The target was a DUF4440 domain-containing protein from Actinomycetota.

Target sequence: MTRSIEERLQALEDRLEIIELEATYARSFDERDGETWSSLFTADGVYQSRPVGDAPPLTFVQGRSALQAFCTDAAFAGIHFLHLPQLAFDGDRATARIHLEFHGDYAEDAGAPRLAMRGFYDVAYRRIEGSWLIAHRVTTAFDREQTTVLGYPTASALPAS

Starting nanobody binder, numbered sequentially along the chain: QVQLQESGGGLVQPGGSLRLSCAASGFIFSFSDMYWVRQAPEKGLEWVSTIDALFGFTYYKDSVKGRFTVSRDNAKNTLYLQMNSLKPEDAAQYYCATAINKGGKKIKYRGQGTQVTVSS

Predicted structure:
């Protein structure tokens, strides 16, 4: 252990900052606070669904203006439950896989069922001007009928870099 | 201004097929869960199917499972309902619908509908 006290404190602060960022992510989205939610991303940040095969992702949102509209205008109601990120740091970059449940109401009032979805995020973060921000976020979700242990995707959906 | 316009209804014999379309505008279609609902004469609205925005998961009323398929084309802002093996009890006015959050309130929108008639 050759790190200085200052380096060790910075490493702890970096982890706590990202944990707090993820808490703000969930709260701000659930509140439809698009200004706060989009500010968690880099200026060119990307939120997307995991592609299936060679098809384009069903959801792809890039840039703070589009991210703000996505959060504010999302026409689904629900609550995110995020688990602790499993973080890996590389200088001013970090990655995580974060498991989540989303408890949503996918109903018109005409008697549609309520559903809980399971999934995870693959997230790339960058430190920019002293702050950690989301550079790229890929959402993977399973419906209950198709999810198996053998089907759990082990490869990250983040772009190589 | 949100607009939803259904088409593709008509008269079909029992066991026949129809494909409904819903052209959407005035909101960000790709961000919105979309619904099919129906109403028979003198009855309330009945949920038929949902397709979610983020994941593309599809959900169906039990009585239509295996016969109906909902899909979406986000590039064309269009929602579809493929209806196979139609039964007399499927006869109804069919609507596409969505709900949009504005200022913490859920605002519901529905089109004018398209009529599906099933008779010999």
């Amino acid at each position: 252990m050759t790190r200085s006290i200052e380096e060790r404190l910075q490493a702890l602060e970096d982890r706590l900052e990202i944990i707090e960022l993820e808490a703000t992510y969930a709260r701000s989205f659930d509140e439809r606070d698009g200004e706060t939610w989009s500010s968690l991303f880099t200026a060119d940040g990307v939120y997307q669904s995991r592609p299936v095969g060679d098809a384009p992702p069903l959801t792809f949102v890039q840039g703070r203006s589009a991210l703000q509209a996505f959060c504010t205008d999302a026409a689904f109601a629900g609550i995110h439950f995020l688990h602790l990120p499993q973080l890996a740091f590389d200088g001013d970059r970090a990655t995580a896989r974060i498991h989540l449940e989303f408890h949503g109401d996918y109903a018109e009032d005409a008697g549609a069922p309520r559903l809980a979805m399971r999934g995870f995020y693959d997230v790339a973060y960058r430190r920019i001007e002293g702050s950690w921000l989301i550079a790229h976020r890929v959402t993977t979700a399973f419906d209950r009928e198709q999810t198996t242990v053998l089907g759990y995707p082990t490869a990250s959906a983040l772009p190589a870099s | 201004q949100v607009q939803l316009q259904e088409s593709g209804g008509g008269l079909v014999q029992p066991g026949g097929s129809l494909r409904l379309s819903c052209a959407a505008s005035g909101f960000i279609f790709s961000f919105s869960d979309m619904y099919w609902v129906r109403q028979a004469p003198e009855k309330g609205l009945e949920w038929v199917s949902t397709i979610d925005a983020l994941f593309g998961f599809t959900y169906y009323k039990d009585s239509v499972k295996g016969r109906f398929t909902v899909s979406r084309d986000n590039a064309k802002n269009t929602l579809y309902l493929q209806m196979n093996s139609l039964k007399p009890e499927d006869a109804a006015q069919y609507y596409c619908a969505t709900a949009i959050n504005k200022g913490g309130k859920k605002i519901k929108y529905r089109g004018q509908g398209t009529q599906v008639t099933v008779s010999s």

All structures and binding effects described here were computed predictions, not measurements.

When F to K at position 57 was introduced into the binder's CDR2, predicted affinity fell. Neither the starting design nor this variant could be placed reliably on the target, so no contact explained the cost of exchanging an aromatic ring for a positive charge. The starting design remained the current lead.

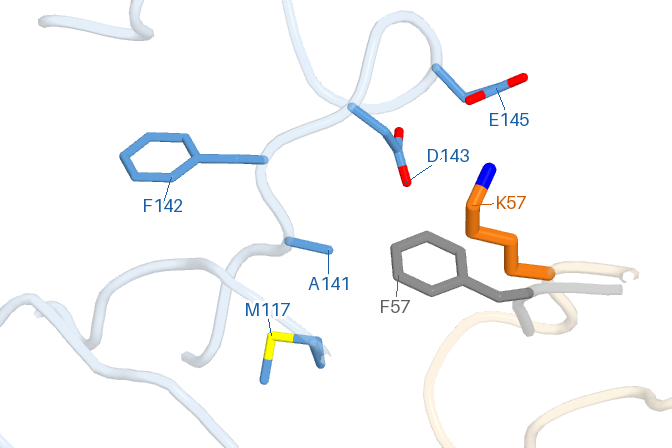
F to K at position 57 near target M117, A141 and D143, with the old side chain gray, the new one orange and target residues blue. In every panel, a dashed line is a polar contact in that particular model; the discussion ignores those that don't recur across predictions.

For L to W at position 54 with F to N at position 57, the predicted effect on binding was a loss. The pair enlarged one hydrophobic CDR2 side chain and made another small and polar. The binding mode remained uncertain, so the loss had no structural explanation, and neither substitution was kept.

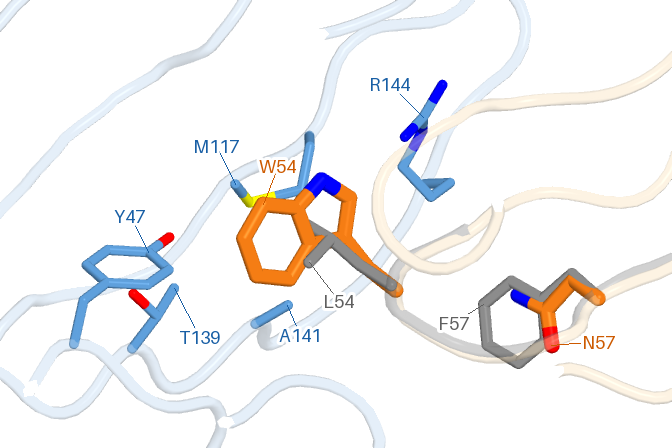
L to W at position 54 and F to N at position 57 near target Y47, M117 and A141, with the old binder overlaid on the new pose.

The next variant carried F to Q at position 55, and its predicted affinity worsened. Glutamine removed hydrophobic surface from CDR2, but without a dependable model of either complex it was unclear whether that was the cause. The current lead was unchanged.

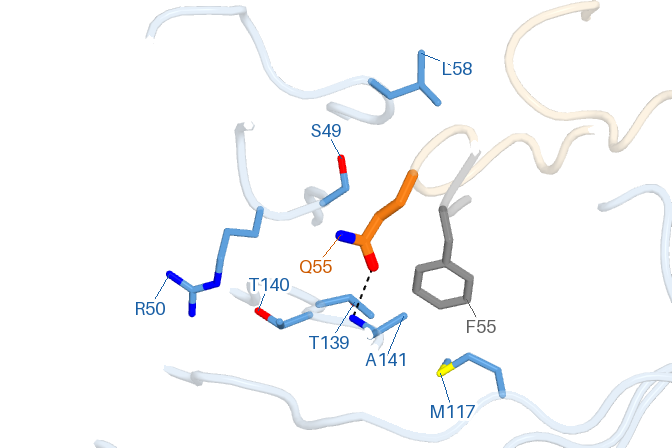
F to Q at position 55 near target S49, M117, T139 and A141.

When F to L at position 57 and K to H at position 108 were introduced together, predicted affinity rose sharply. The binder, previously without a reliable placement, now took up a defined pose. In CDR3, H108 formed a hydrogen bond to the backbone of target Y106, whereas binder L57 made no consistent contact with the target. Histidine is shorter and less flexible than lysine, which may have suited a backbone partner, but the gain could not be assigned to either substitution alone. This variant became the current lead.

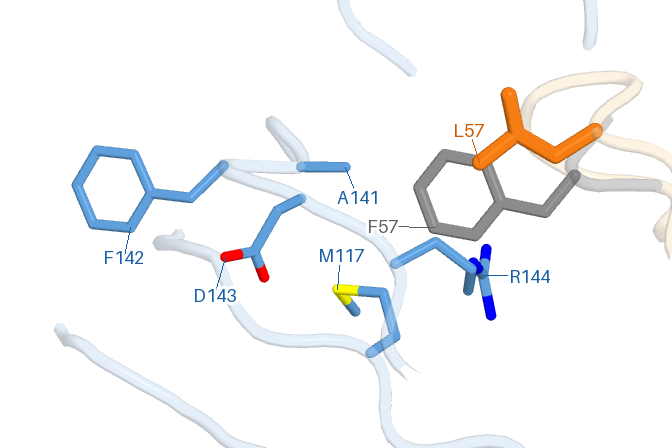
F to L at position 57 near target M117, A141 and R144.

For T to D at position 98, the binding prediction was a large loss. T98, at the base of CDR3, had rested against target A75, and with aspartate the complex no longer had a well-defined arrangement. A charged carboxylate is costly to shield from water and probably suited this small nonpolar contact poorly. Threonine was retained.

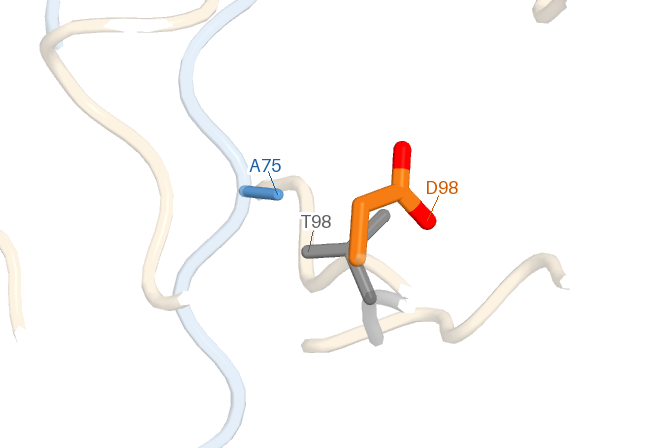
T to D at position 98 near target A75, with the variant overlaid on the earlier design's pose.

Another variant combined Y to W at position 35 with H to Y at position 108, and predicted affinity was maintained. In CDR1, Y35 had contacted target Y106 and A107 and hydrogen-bonded to the Y106 backbone, while W35 kept only the A107 contact. Binder position 108 exchanged its bond to the target Y106 backbone for a bond to E108 and packing against D109. Elsewhere, binder N74 and N101 gained hydrogen bonds to the target backbone, and binder K106 lost its bond to target D105. These changes appeared to offset each other, and the pair was not adopted.

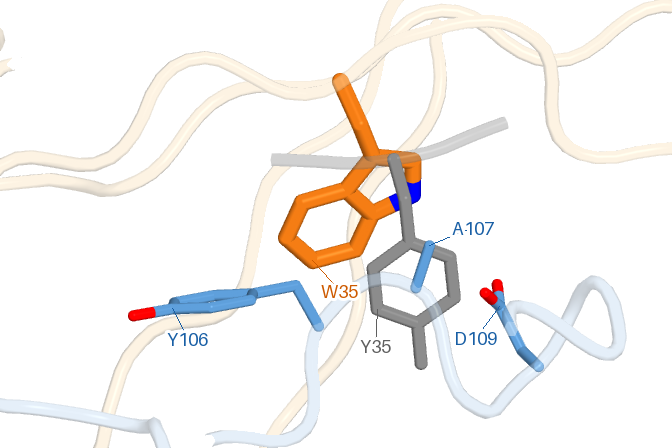
Y to W at position 35 near target Y106, A107 and D109.

With F to W at position 27 and A to L at position 53 in the binder, predicted affinity held. F27 in CDR1 had only grazed target D73 and A75, and W27 found no lasting partner. A53 in CDR2 had brushed target L58 and T59, whereas L53 hydrogen-bonded to T59 through its own backbone. Despite some rearrangement of other contacts, the larger side chains seemed to add little at these marginal positions. Neither was carried forward.

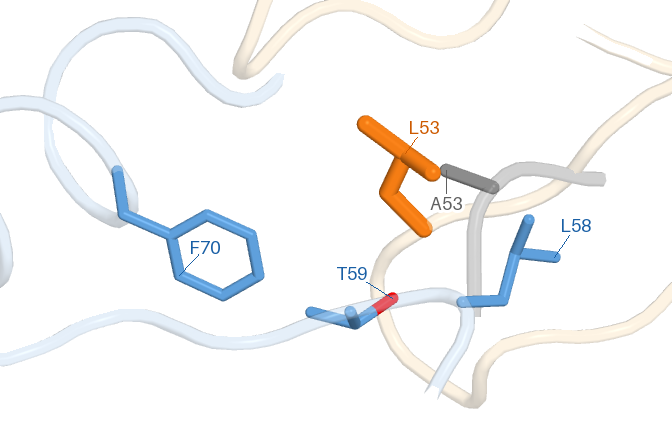
A to L at position 53 near target L58, T59 and F70.

For D to Q at position 52 with A to I at position 99, the prediction was essentially no change in binding. Binder D52 had lacked a stable contact, while Q52 reached target L115. Binder position 99 moved its contact from target Y106 to A75. The pose also shifted, separating binder D33 from target Y106 and binder Y35 and W47 from target A107. New packing apparently came at the expense of old, and the current lead stood.

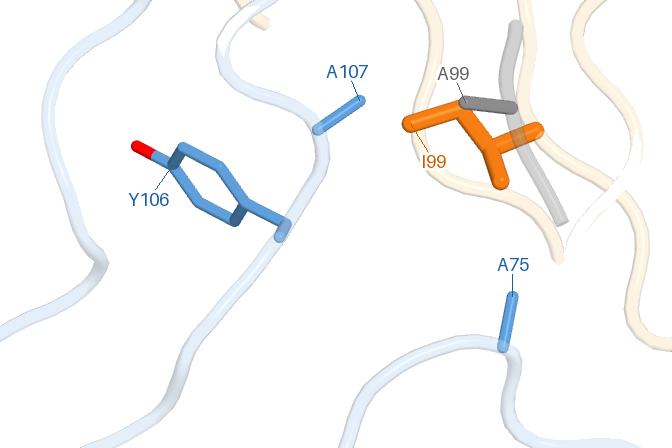
A to I at position 99 near target A75, Y106 and A107, with the old binder overlaid on the new pose.

T to L at position 98 was then paired with A to F at position 99. Predicted affinity worsened greatly. Binder L98 lost the contact that threonine had made with target A75, and binder F99 lay against target A107 instead of Y106. Framework residue W47 came away from target A107 and A110, and binder K106 lost its hydrogen bond to the target D105 backbone. The combined bulk at the base of CDR3 may have displaced this target loop from the framework. Both substitutions were discarded.

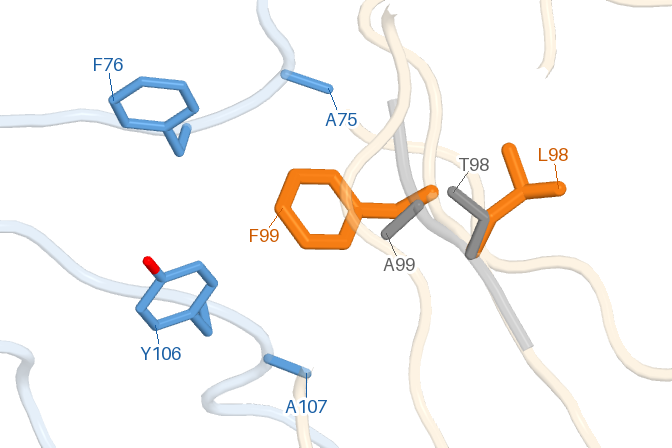
T to L at position 98 and A to F at position 99 near target A75, Y106 and A107, with the old binder overlaid on the new pose.

When F to H at position 31 was placed in CDR1, predicted affinity rose. Phenylalanine had touched target T59, V61 and F70, and histidine retained only F70. However, binder Y35 gained packing against target D109, binder F55 reached target Y121, and binder N74 hydrogen-bonded to the backbone of target L58. The benefit was therefore probably indirect, with the smaller, more polar ring letting other residues settle against the target. This variant became the current lead.

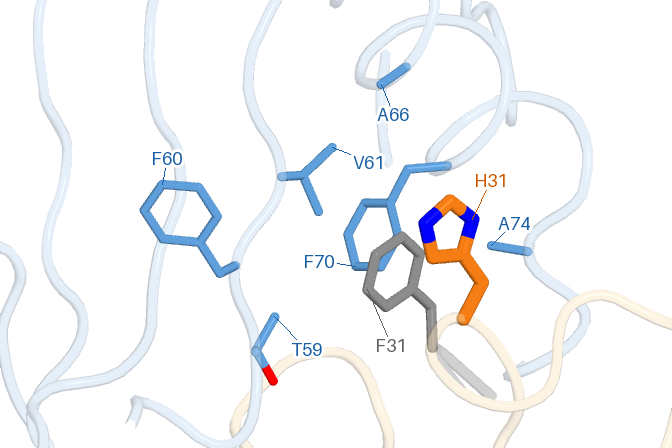
F to H at position 31 near target T59, V61 and F70.

The computed result of L to F at position 54 was a loss of binding. Binder L54 had occupied an aromatic pocket formed by target F29, Y47, F70, F76 and F102, with its backbone hydrogen-bonded to Y47. Phenylalanine preserved most of this but contacted target H80 in place of F102. Meanwhile, binder D52 lost a hydrogen bond to target Y106, and binder F55 lost contact with target Y121. The larger, rigid ring may have fitted only by disturbing its CDR2 neighbors, and leucine was kept.

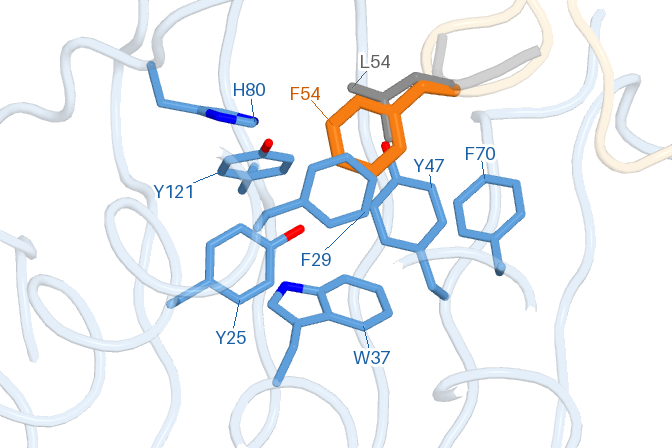
L to F at position 54 among target F29, Y47, F70 and H80.

A further variant carried L to P at position 54 and N to G at position 101, and modelled affinity worsened. Binder P54 left the aromatic pocket, lost the bond to target Y47 and only skimmed target S49, L58 and T59. Proline restricts the backbone and lacks an amide hydrogen, either of which could have contributed. In CDR3, N101 had hydrogen-bonded to the backbone of target T72 and A74 and packed against D73 and A75, whereas glycine made only faint contact there. With both sites disrupted, their contributions could not be separated, and the pair was dropped.

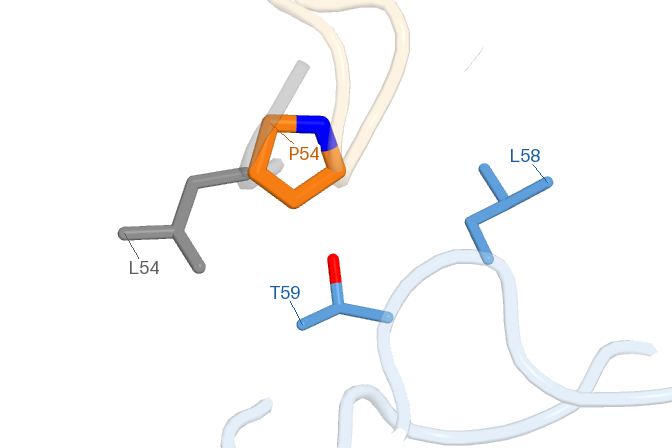
L to P at position 54 near target L58 and T59, with the old binder overlaid on the new pose.

When L to F at position 57 was introduced with N to G at position 101, predicted affinity fell steeply. Binder L57 had by now settled against target M117 and A141, while F57 contacted A141 and R144 in a shifted pose. Binder G101 formed a backbone-to-backbone bond with target D73 but lost asparagine's bonds to T72 and A74. Binder L54 gained contacts, but binder Y35, W47 and D52 lost interactions with target D109, L115 and Y106, respectively. Both glycine variants had now fared poorly, suggesting a role for the asparagine side chain, although neither isolated it. The current lead was retained.

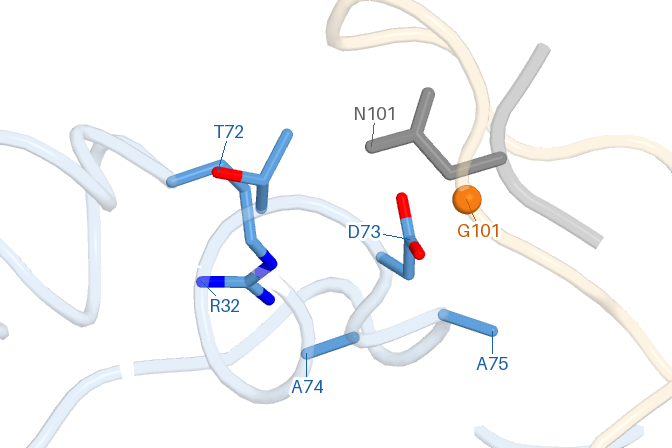
N to G at position 101 near target T72, D73, A74 and A75.

For F to V at position 55 with T to I at position 58, the predicted effect on binding was a gain. Binder F55 had packed against target L100, F102, M117, Y121 and T139, whereas V55 touched only A141. Binder T58 had made no persistent contact, but the backbone of I58 hydrogen-bonded to target Q146.

The pose shifted as well. Binder L54 gained packing and a backbone hydrogen bond with target T59, and binder L57 reached target Q146, while binder H31 and D52 separated from target F70 and Y106, respectively. Valine and isoleucine favor extended backbone conformations, and the reseated CDR2 may have more than compensated for the lost aromatic packing. The substitutions were not tested separately, and both passed into the current lead.

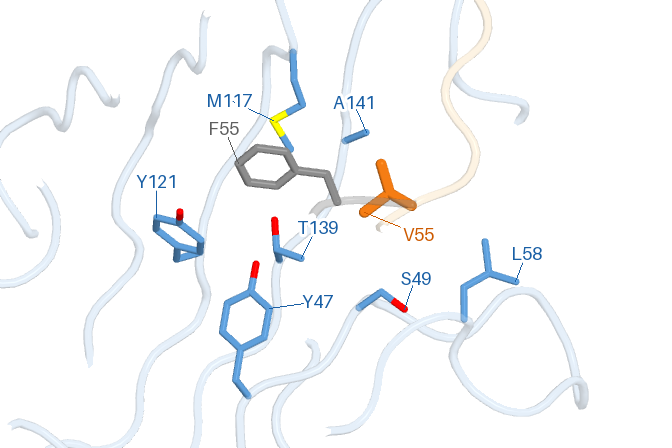
F to V at position 55 near target M117, Y121, T139 and A141.

G to L at position 56 was next combined with H to N at position 108. Predicted affinity worsened markedly. Binder G56 had lightly touched target L58, and binder H108 had hydrogen-bonded to target E108 while lying against D109. The variant could not be positioned with confidence, so its contacts offered no explanation. Leucine may have strained a CDR2 turn that relied on glycine, or asparagine may have been too short to replace histidine. Neither was kept.

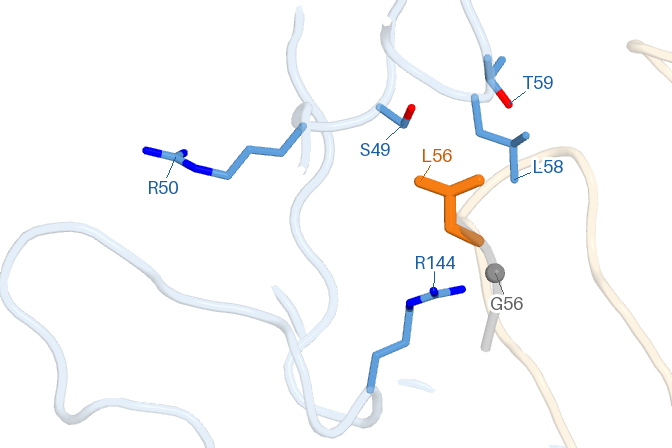
G to L at position 56 near target S49, L58 and T59.

When N to K at position 101 was introduced alone, predicted affinity fell sharply. Lysine preserved packing against target D73 and A75 and the hydrogen bond to the T72 backbone, but not the bond to A74. Contacts also changed elsewhere: binder L54 exchanged its bond to target T59 for one to Y47, and binder Y35 parted from target Y106. Consistent with the glycine variants, a compact amide seemed to match this stretch of target backbone better than a long, charged chain. Asparagine was retained.

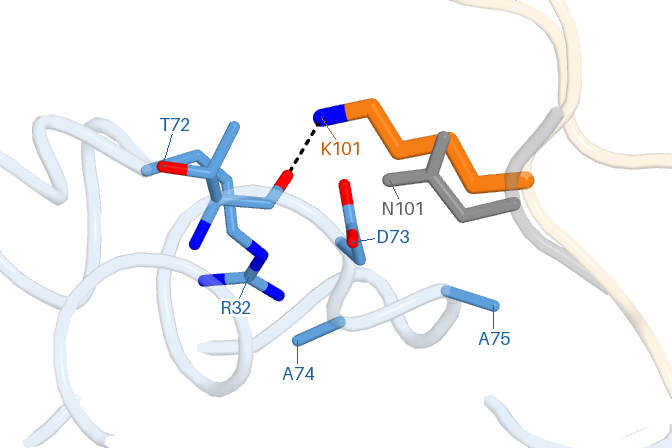
N to K at position 101 near target T72, D73, A74 and A75.

For D to T at position 33 in CDR1, the binding prediction was a large loss. Both side chains packed against target Y106, so the local contact did not explain the result. Although some contacts formed elsewhere, binder Y35 lost target D109, and binder W47 lost target A107 and L115. The branched threonine may have altered how this target segment sat against the binder. The substitution was not adopted.

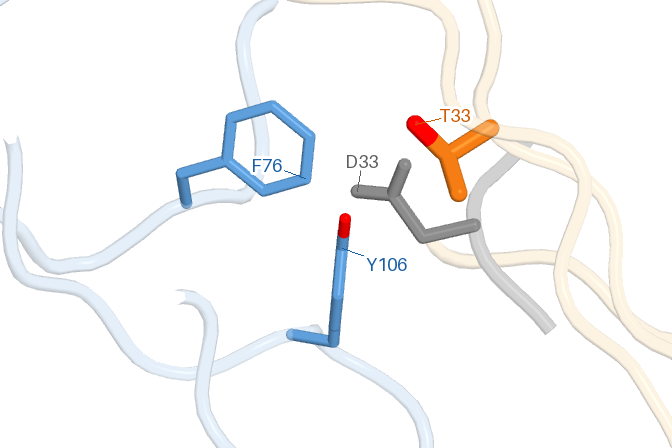
D to T at position 33 near target F76 and Y106.

The best design overall carried F to H at position 31, F to V at position 55, F to L at position 57, T to I at position 58 and K to H at position 108. It was predicted to bind far better than the starting design, and its interface was modelled with confidence.

Final sequence: QVQLQESGGGLVQPGGSLRLSCAASGFIFSHSDMYWVRQAPEKGLEWVSTIDALVGLIYYKDSVKGRFTVSRDNAKNTLYLQMNSLKPEDAAQYYCATAINKGGKKIHYRGQGTQVTVSS

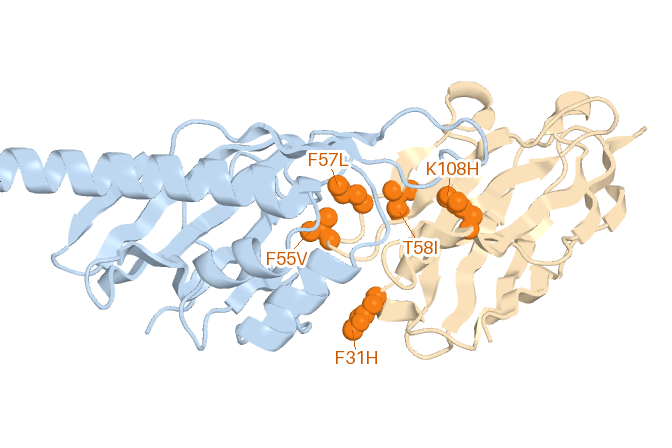
The whole final complex, with the target pale blue, the binder pale orange and side chains that differ from the start shown as orange spheres.

Taken together, the predictions favored a binder that held the target segment from D105 to A116 against a broad, largely hydrophobic face. Binder D33, Y35 and T50 surrounded target Y106, while framework residues V37, L45 and W47 met target A110, and binder W47 and Y59 covered target L115. Polar side chains complemented the acidic part of this loop: binder K106 formed a salt bridge with target E108, binder H108 hydrogen-bonded to the same residue, and binder Y35 bonded to target D109. A ring capable of hydrogen bonding appeared to suit binder position 108, although it was only varied alongside other positions.

In CDR2, the predictions favored moderately sized aliphatic side chains: L54 against target Y47, T59 and F70, V55 against target A141, and L57 against target M117, A141 and Q146. Backbone hydrogen bonds from binder L54 and I58 supported this packing. Along target T72 to A75, the favored partner was the short amide of binder N101, and at binder position 31 histidine was preferred to phenylalanine.

The single substitutions to avoid, according to the predictions, were threonine at binder position 33, phenylalanine at 54, glutamine at 55, lysine at 57 or 101, and aspartate at 98. Paired variants also argued, less specifically, against added bulk at both 98 and 99, tryptophan or proline at 54, leucine at 56 and glycine at 101. Larger side chains generally brought no predicted benefit, and compact residues that preserved the surrounding contacts tended to fare better.